# Interface edits in a minibinder against a DUF4065 domain-containing protein

The target was a DUF4065 domain-containing protein from Sphingosinicellaceae.

Target sequence: MFQQDQGYDVRELANFILDYGRSRKAFLTNMALNKVLYFLVESCLVTSGRIITQAKIEAWEHGPVFPEIYRNFKVHGDKPIDTYAKRFDVISRQMVIAKPSIAENDARQFSAIIEPLISLSAARLRSLSHLPGSAWDMVWNHDGPVNPGMEITPQIIIDASMKGVNA

Starting minibinder sequence: MSEEEKREAKKAELDRVIDVLDQKIQAVERYLRHPDRDDDDLSAAEKEAKRADLKIKLELYRIEKAAVKENRAKLDQ

Predicted structure:
């Protein structure tokens, strides 16, 4: 069902989205970034069965969140992010920018997916993520399998997205 | 499983995804033409918000369908 590649570092995906947003004069908050990234992950699963990142996704009160990305930007509070996600570099022993290394074909597809989302407010993105039958709805409102930590798994995303085809 | 069997299975999978996306597109298009009775309990503001959300979902479904169709067509080459 799912492809067996490793996917991308989630911090590289986040920085890709931030660069795309800035090119469109869209300056994302931490919560908006998390939602755009979530919908990118969802769309890639639906369209091609690809798990483009191994990062954990959780259902929080205000929608899906990648805790790793949230922690990276929590110092911005609810203000637009004006930096990049960083990762530890063992050679330099410093936090360095996780520069995107996204394959050209993927960058085109990812850009197409996030284009309708990139200028939406965090509130609009939250509303979209909360729609009845969404993966978030299934986890938050207990329509899906019990899981500790309120994780939104690739299987839950597929189940939510394909719901109603066989009904 | 032979390579031809894998290719045919992938074609069938992508065709199923296209069908699901078509059903979702049609459902949203139908709702937007006849916003309606199922929403009688919603305020005017809630109805407008739902409509805006569904227009965005419609655009996403169309983008996703186009991507799947492109990949499906590559398997015929």
């Amino acid at each position: 069902m799912f492809q067996q590649d490793q996917g991308y570092d989630v911090r590289e995906l986040a920085n890709f989205i931030l660069d795309y947003g800035r090119s469109r004069k869209a300056f994302l908050t931490n919560m908006a970034l998390n939602k755009v990234l979530y919908f990118l992950v969802e769309s890639c699963l639906v369209t091609s069965g690809r798990i483009i990142t191994q990062a954990k996704i959780e259902a929080w009160e205000h929608g899906p969140v990648f805790p790793e990305i949230y922690r990276n930007f929590k110092v911005h509070g609810d203000k637009p992010i004006d930096t990049y996600a960083k990762r530890f570099d063992v050679i330099s022993r410093q936090m360095v920018i996780a520069k995107p290394s996204i394959a050209e074909n993927d960058a085109r597809q990812f850009s197409a997916i996030i284009e309708p989302l990139i200028s939406l407010s965090a509130a609009r993105l939250r509303s979209l993520s909360h729609l009845p039958g969404s993966a978030w709805d299934m986890v938050w409102n207990h329509d899906g399998p019990v899981n500790p930590g309120m994780e939104i798994t690739p299987q839950i995303i597929i189940d939510a997205s394909m719901k109603g085809v066989n009904a | 499983m032979s390579e031809e069997e894998k290719r045919e299975a992938k074609k069938a999978e992508l065709d199923r995804v296209i069908d699901v996306l078509d059903q979702k597109i049609q459902a949203v298009e139908r709702y937007l033409r006849h916003p309606d009775r199922d929403d009688d309990d919603l305020s005017a503001a809630e109805k407008e918000a739902k409509r805006a959300d569904l227009k965005i979902k419609l655009e996403l479904y169309r983008i996703e369908k186009a991507a799947v169709k492109e990949n499906r067509a590559k398997l015929d080459q």

All structures and binding outcomes described here were computed, and none has been checked by experiment.

## V17A/A49D

With V17A/A49D, predicted affinity decreased relative to the starting design, which remained the template. In binder helix 3, D49 kept alanine's backbone hydrogen bond to target R124 and added a salt bridge. In helix 1, shortening V17 removed its packing against target M162, a loss that may have outweighed the new charge pair.

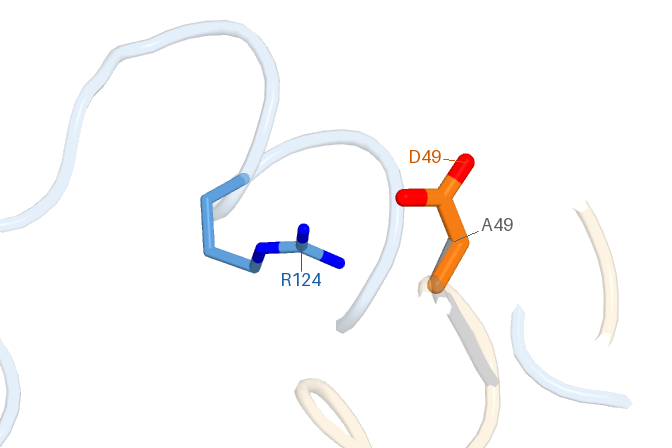
A49D beside target R124, with the old side chain in gray, the new one in orange and target residues in blue. Here and below, any dashes link polar atoms that lie close in one sampled model; the discussion ignores those that don't recur across predictions.

## D53N/E64M

The modelled interface deteriorated sharply with D53N/E64M, both in helix 3. Neutral N53 retained target S127 and L128 but lost aspartate's salt bridge to R124 and contact with L131. M64 gave up a hydrogen bond to target S43 while extending its packing from S43 and T47 to V46. Binder K57 also lost its salt bridge to target E42. Neither edit could be blamed individually.

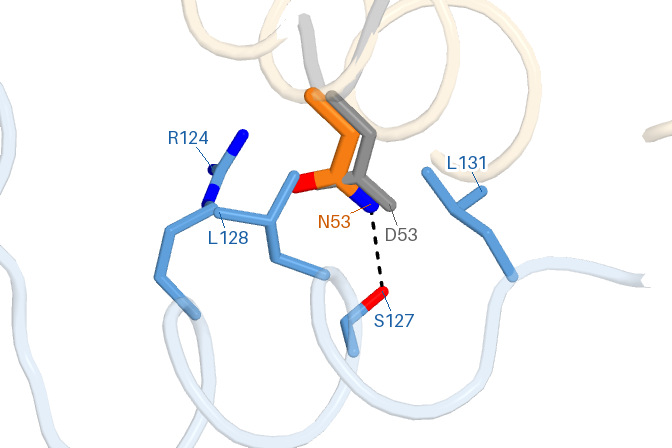
D53N with target R124, S127, L128 and L131.

## A52V/E59I

A52V/E59I was predicted to be very harmful. In helix 3, V52 rested against target R124, which alanine had only grazed, and I59 contacted target P116 as glutamate had. Binder D53 gained packing on R124, while the bridge between binder K57 and target E42 disappeared. These modest changes did not explain so large a decline.

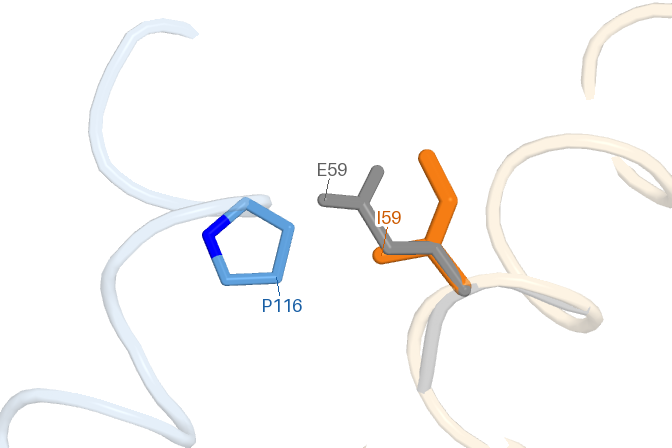
E59I next to target P116.

## D53A/E64Q

D53A/E64Q left predicted affinity about the same and was not adopted. A53 lost aspartate's polar bonds but lay against target S127 and L131, while Q64 preserved the hydrogen bond to target S43. Binder A49 lost its backbone bond to R124, and binder K24 and L54 gained packing on target S161 and L131, respectively. Neither acidic side chain appeared indispensable.

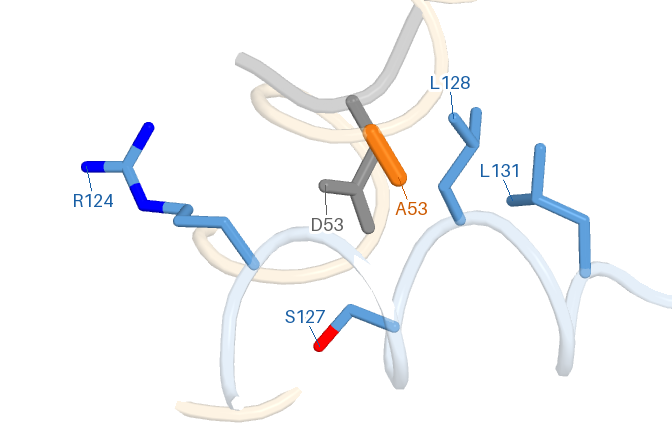
D53A with target R124, S127, L128 and L131.

## A44E/E64Y

Predicted affinity fell steeply with A44E/E64Y, and the mutant could not be placed reliably on the target. In the template, binder A44 had no lasting contact, whereas E64 lay against target S43 and T47. An aromatic ring may have been too bulky there, although A44E could also have contributed.

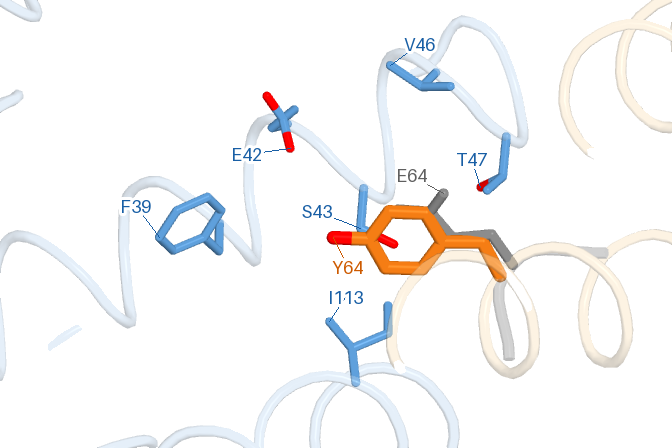
E64Y among target F39, E42, S43, V46, T47 and I113.

## K24E/E59Y

K24E/E59Y was predicted to be severely harmful and left the binding orientation uncertain. K24, in binder helix 1, had hydrogen-bonded to the backbone of target S161, and glutamate cannot replace lysine as a donor. E59Y put a large ring at the position facing target P116. Either edit might have been responsible.

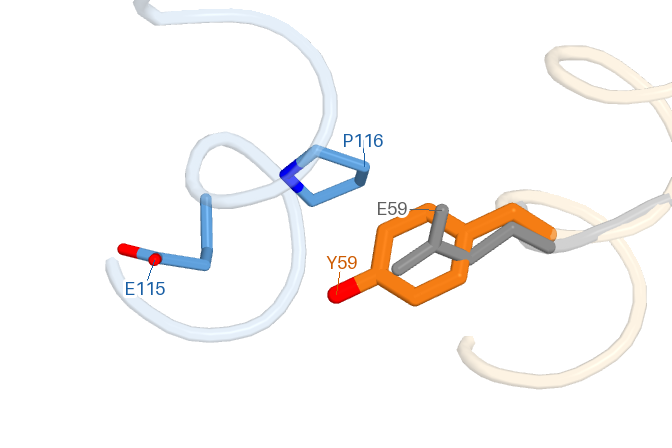
E59Y near target E115 and P116, with the mutant overlaid on the template's pose.

## A49D/L54R

The modelled interface improved with A49D/L54R, which became the template. D49 again added a salt bridge to its backbone bond with target R124. Further along helix 3, L54 had made no stable contact, but the longer, hydrogen-donating arginine packed against the target's terminal A167 and bonded to its backbone. Both additions plausibly helped, and the result pointed to V17A as the earlier liability.

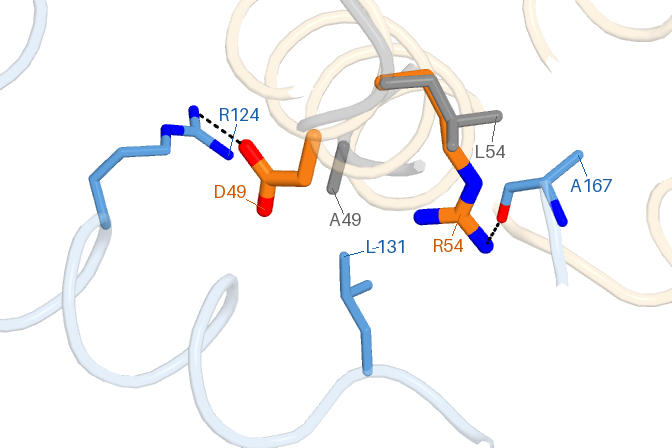
A49D and L54R with target R124, L131 and A167.

## V28L/E64T

V28L/E64T greatly decreased predicted affinity, and no dependable arrangement of the complex emerged. V28, in binder helix 1, had contacted target A167 in the new template. Leucine may have crowded that spot, or the short, branched threonine may have filled the space beside target S43 and T47 poorly.

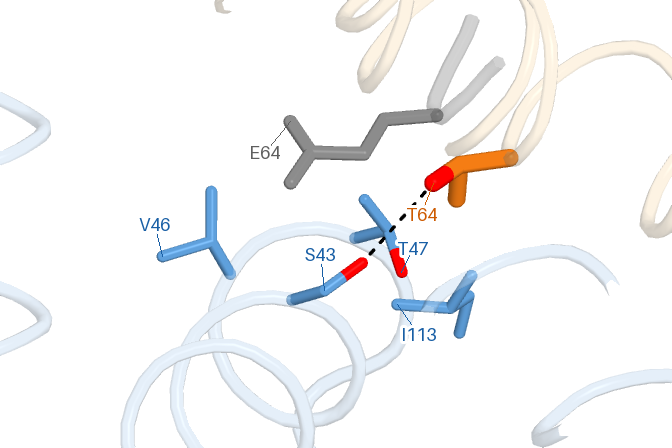
E64T with target S43, V46, T47 and I113.

## D22S/D41E

D22S/D41E was predicted to be harmless but offered no gain, so the template stood. These positions, in binder helices 1 and 2, had no persistent target contacts before or after, consistent with their tolerance. Binder Q23 gained packing on target V165, while binder R54 lost its hydrogen bond to A167.

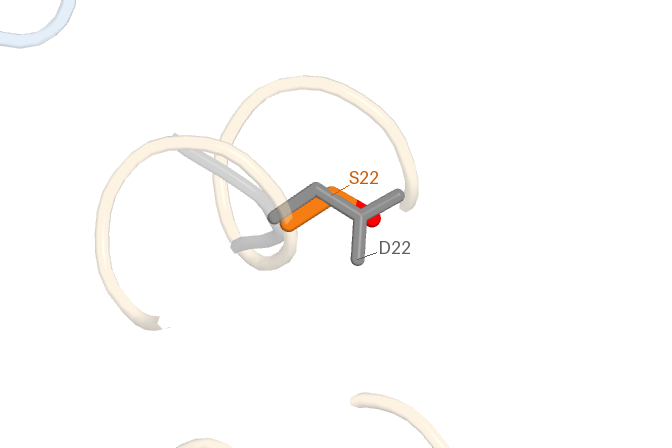
D22S, with no target residue close enough to be drawn.

## K10P/D49T

With K10P/D49T, the modelled interface deteriorated. T49 kept neither the salt bridge nor the backbone bond to target R124, and binder I56 also lost contact with that arginine. Position 10 stayed clear of the target, but proline could have disturbed helix 1, so the cost could not be assigned to D49T alone.

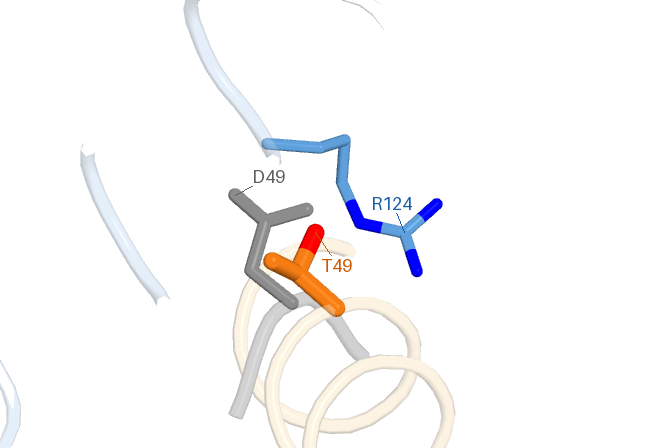
D49T beside target R124.

## V17Q/V28T

Predicted affinity dropped substantially when V17Q/V28T made two helix 1 valines polar. Q17 left target M162 and only brushed V46 and T47, while T28 left target A167 and scarcely reached V165. Binder R54 also disengaged from A167. Nonpolar side chains probably held this helix against the target's C-terminal region better.

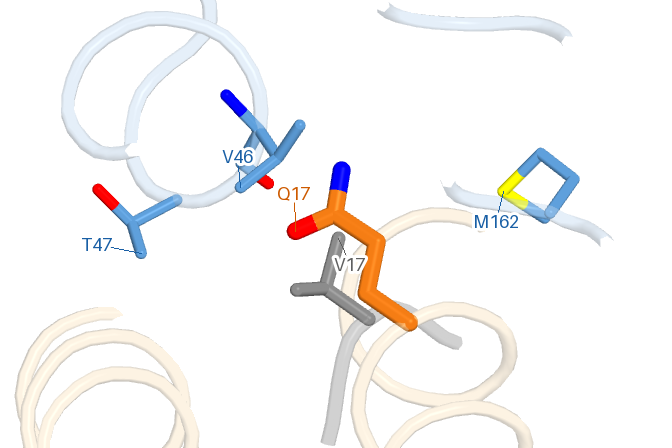
V17Q with target V46, T47 and M162.

## K10E/L21N

K10E/L21N was predicted to be strongly harmful, although neither helix 1 position engaged the target steadily before or after. Binder V17 lost target M162 and binder R54 lost A167, while binder D53 gained L131. The effect was presumably indirect, perhaps because asparagine weakened packing between the binder's helices, though the charge reversal was not excluded.

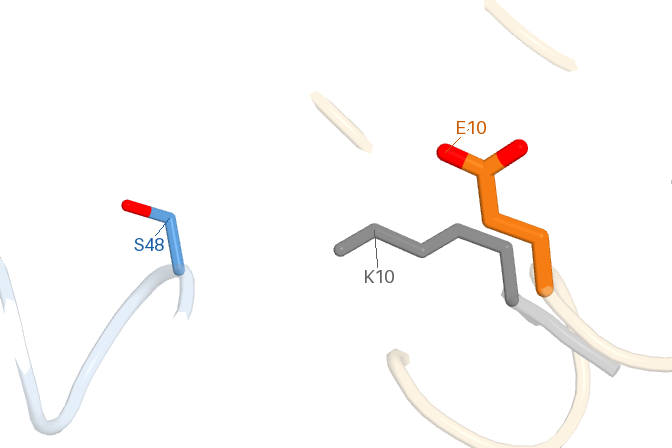
K10E near target S48.

## K24L/K57Y

The modelled interface deteriorated badly with K24L/K57Y, and its geometry could not be established. Leucine could not supply binder K24's hydrogen bond to target S161. Tyrosine replaced the flexible K57, which had lain against target L128 and L131, with a rigid ring. This second failure involving position 24 suggested a role for its lysine without isolating it.

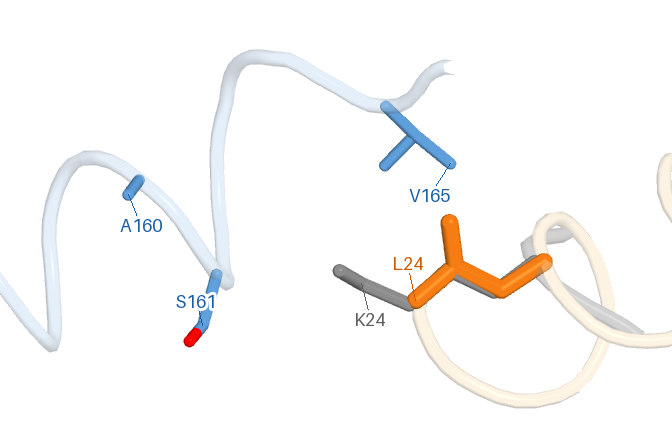
K24L near target A160, S161 and V165, with the mutant superimposed on the template's pose.

## D53N/K57M

Predicted affinity was essentially unchanged by D53N/K57M, and the template was retained. N53 replaced the salt bridge to target R124 with a hydrogen bond, kept S127 and L128, and added L131. M57 covered target L128 and L131 as lysine had, suggesting that a flexible chain mattered more than charge. Binder V17 and R54 lost packing on target M162 and A167, respectively, with no evident net cost.

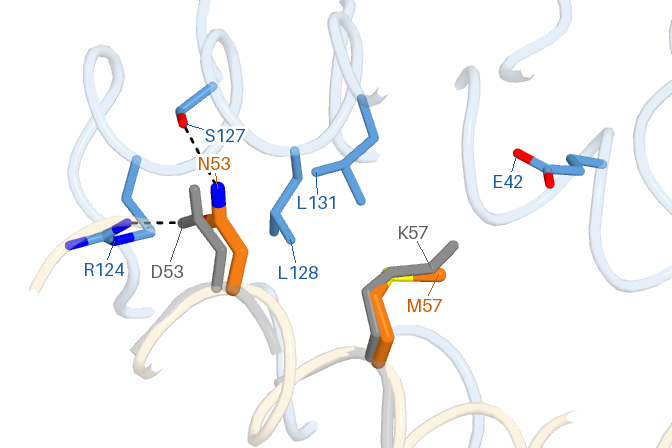
D53N and K57M with target E42, R124, S127, L128 and L131.

## V28I/L60F

V28I/L60F caused a large decrease in predicted affinity. I28 lost valine's contact with target A167. In the middle of helix 3, F60 kept target L117 but exchanged P116 for S43 and I113, while binder K57 and E59 lost L128 and P116, respectively. The ring may have displaced the helix, although V28I could have shared the blame.

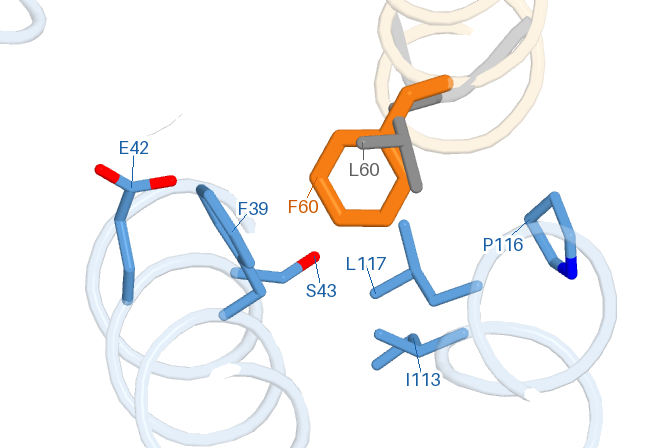
L60F among target F39, E42, S43, I113, P116 and L117.

## E64M/A67I

E64M/A67I increased predicted affinity and was carried forward. M64 again traded the hydrogen bond to target S43 for packing across S43, V46 and T47. One turn along helix 3, I67 reached target Q109 and I113, where alanine had made no regular contact. Broader hydrophobic coverage was the likely benefit. Because E64M had also appeared in a much poorer mutant, its value seemed to depend on the accompanying edits.

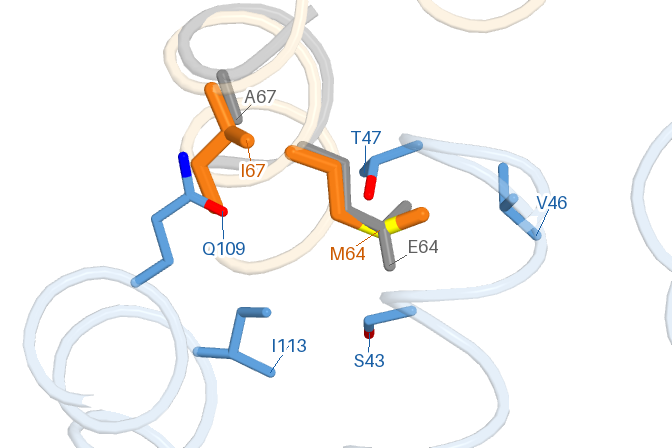
E64M and A67I with target S43, V46, T47, Q109 and I113.

## What the predictions favored

The best design carried A49D/L54R/E64M/A67I, and its confidently modelled interface improved on the starting one.

Final sequence: MSEEEKREAKKAELDRVIDVLDQKIQAVERYLRHPDRDDDDLSAAEKEDKRADRKIKLELYRIMKAIVKENRAKLDQ

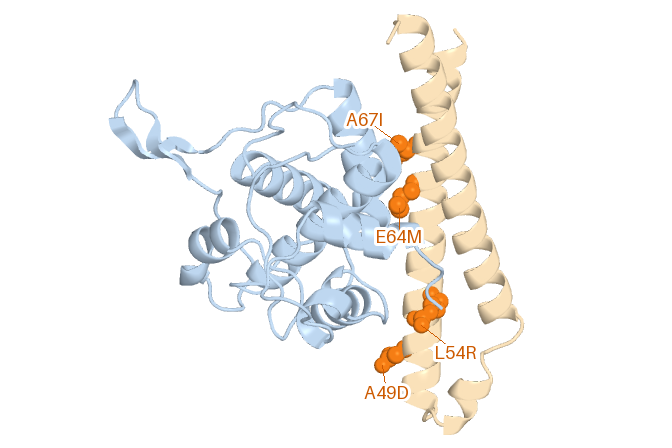
The final complex, with the target in pale blue, the binder in pale orange and side chains that differ from the start as orange spheres.

The predictions favored an aliphatic face on binder helix 3. I56, L60 and I63 covered the target stretch from A112 to L128, while M64, I67 and V68 extended the contact over target S43, V46, T47, Q109 and I113. Polar contacts flanked this face: binder D49 and D53 paired with target R124, and binder R54 reached the backbone of A167. Position 53 also tolerated alanine or asparagine in some combinations, and position 57 accepted lysine or methionine.

On binder helix 1, the models favored keeping V20 against target M162, K24 as a donor to target S161, and the nonpolar V17, L21 and V28. Combinations best avoided included aromatic residues at binder positions 57, 59, 60 or 64, replacements of K24, V28 or E59, and polar residues at 17 or 21. Since every mutant carried two edits, these preferences for individual positions remained inferences.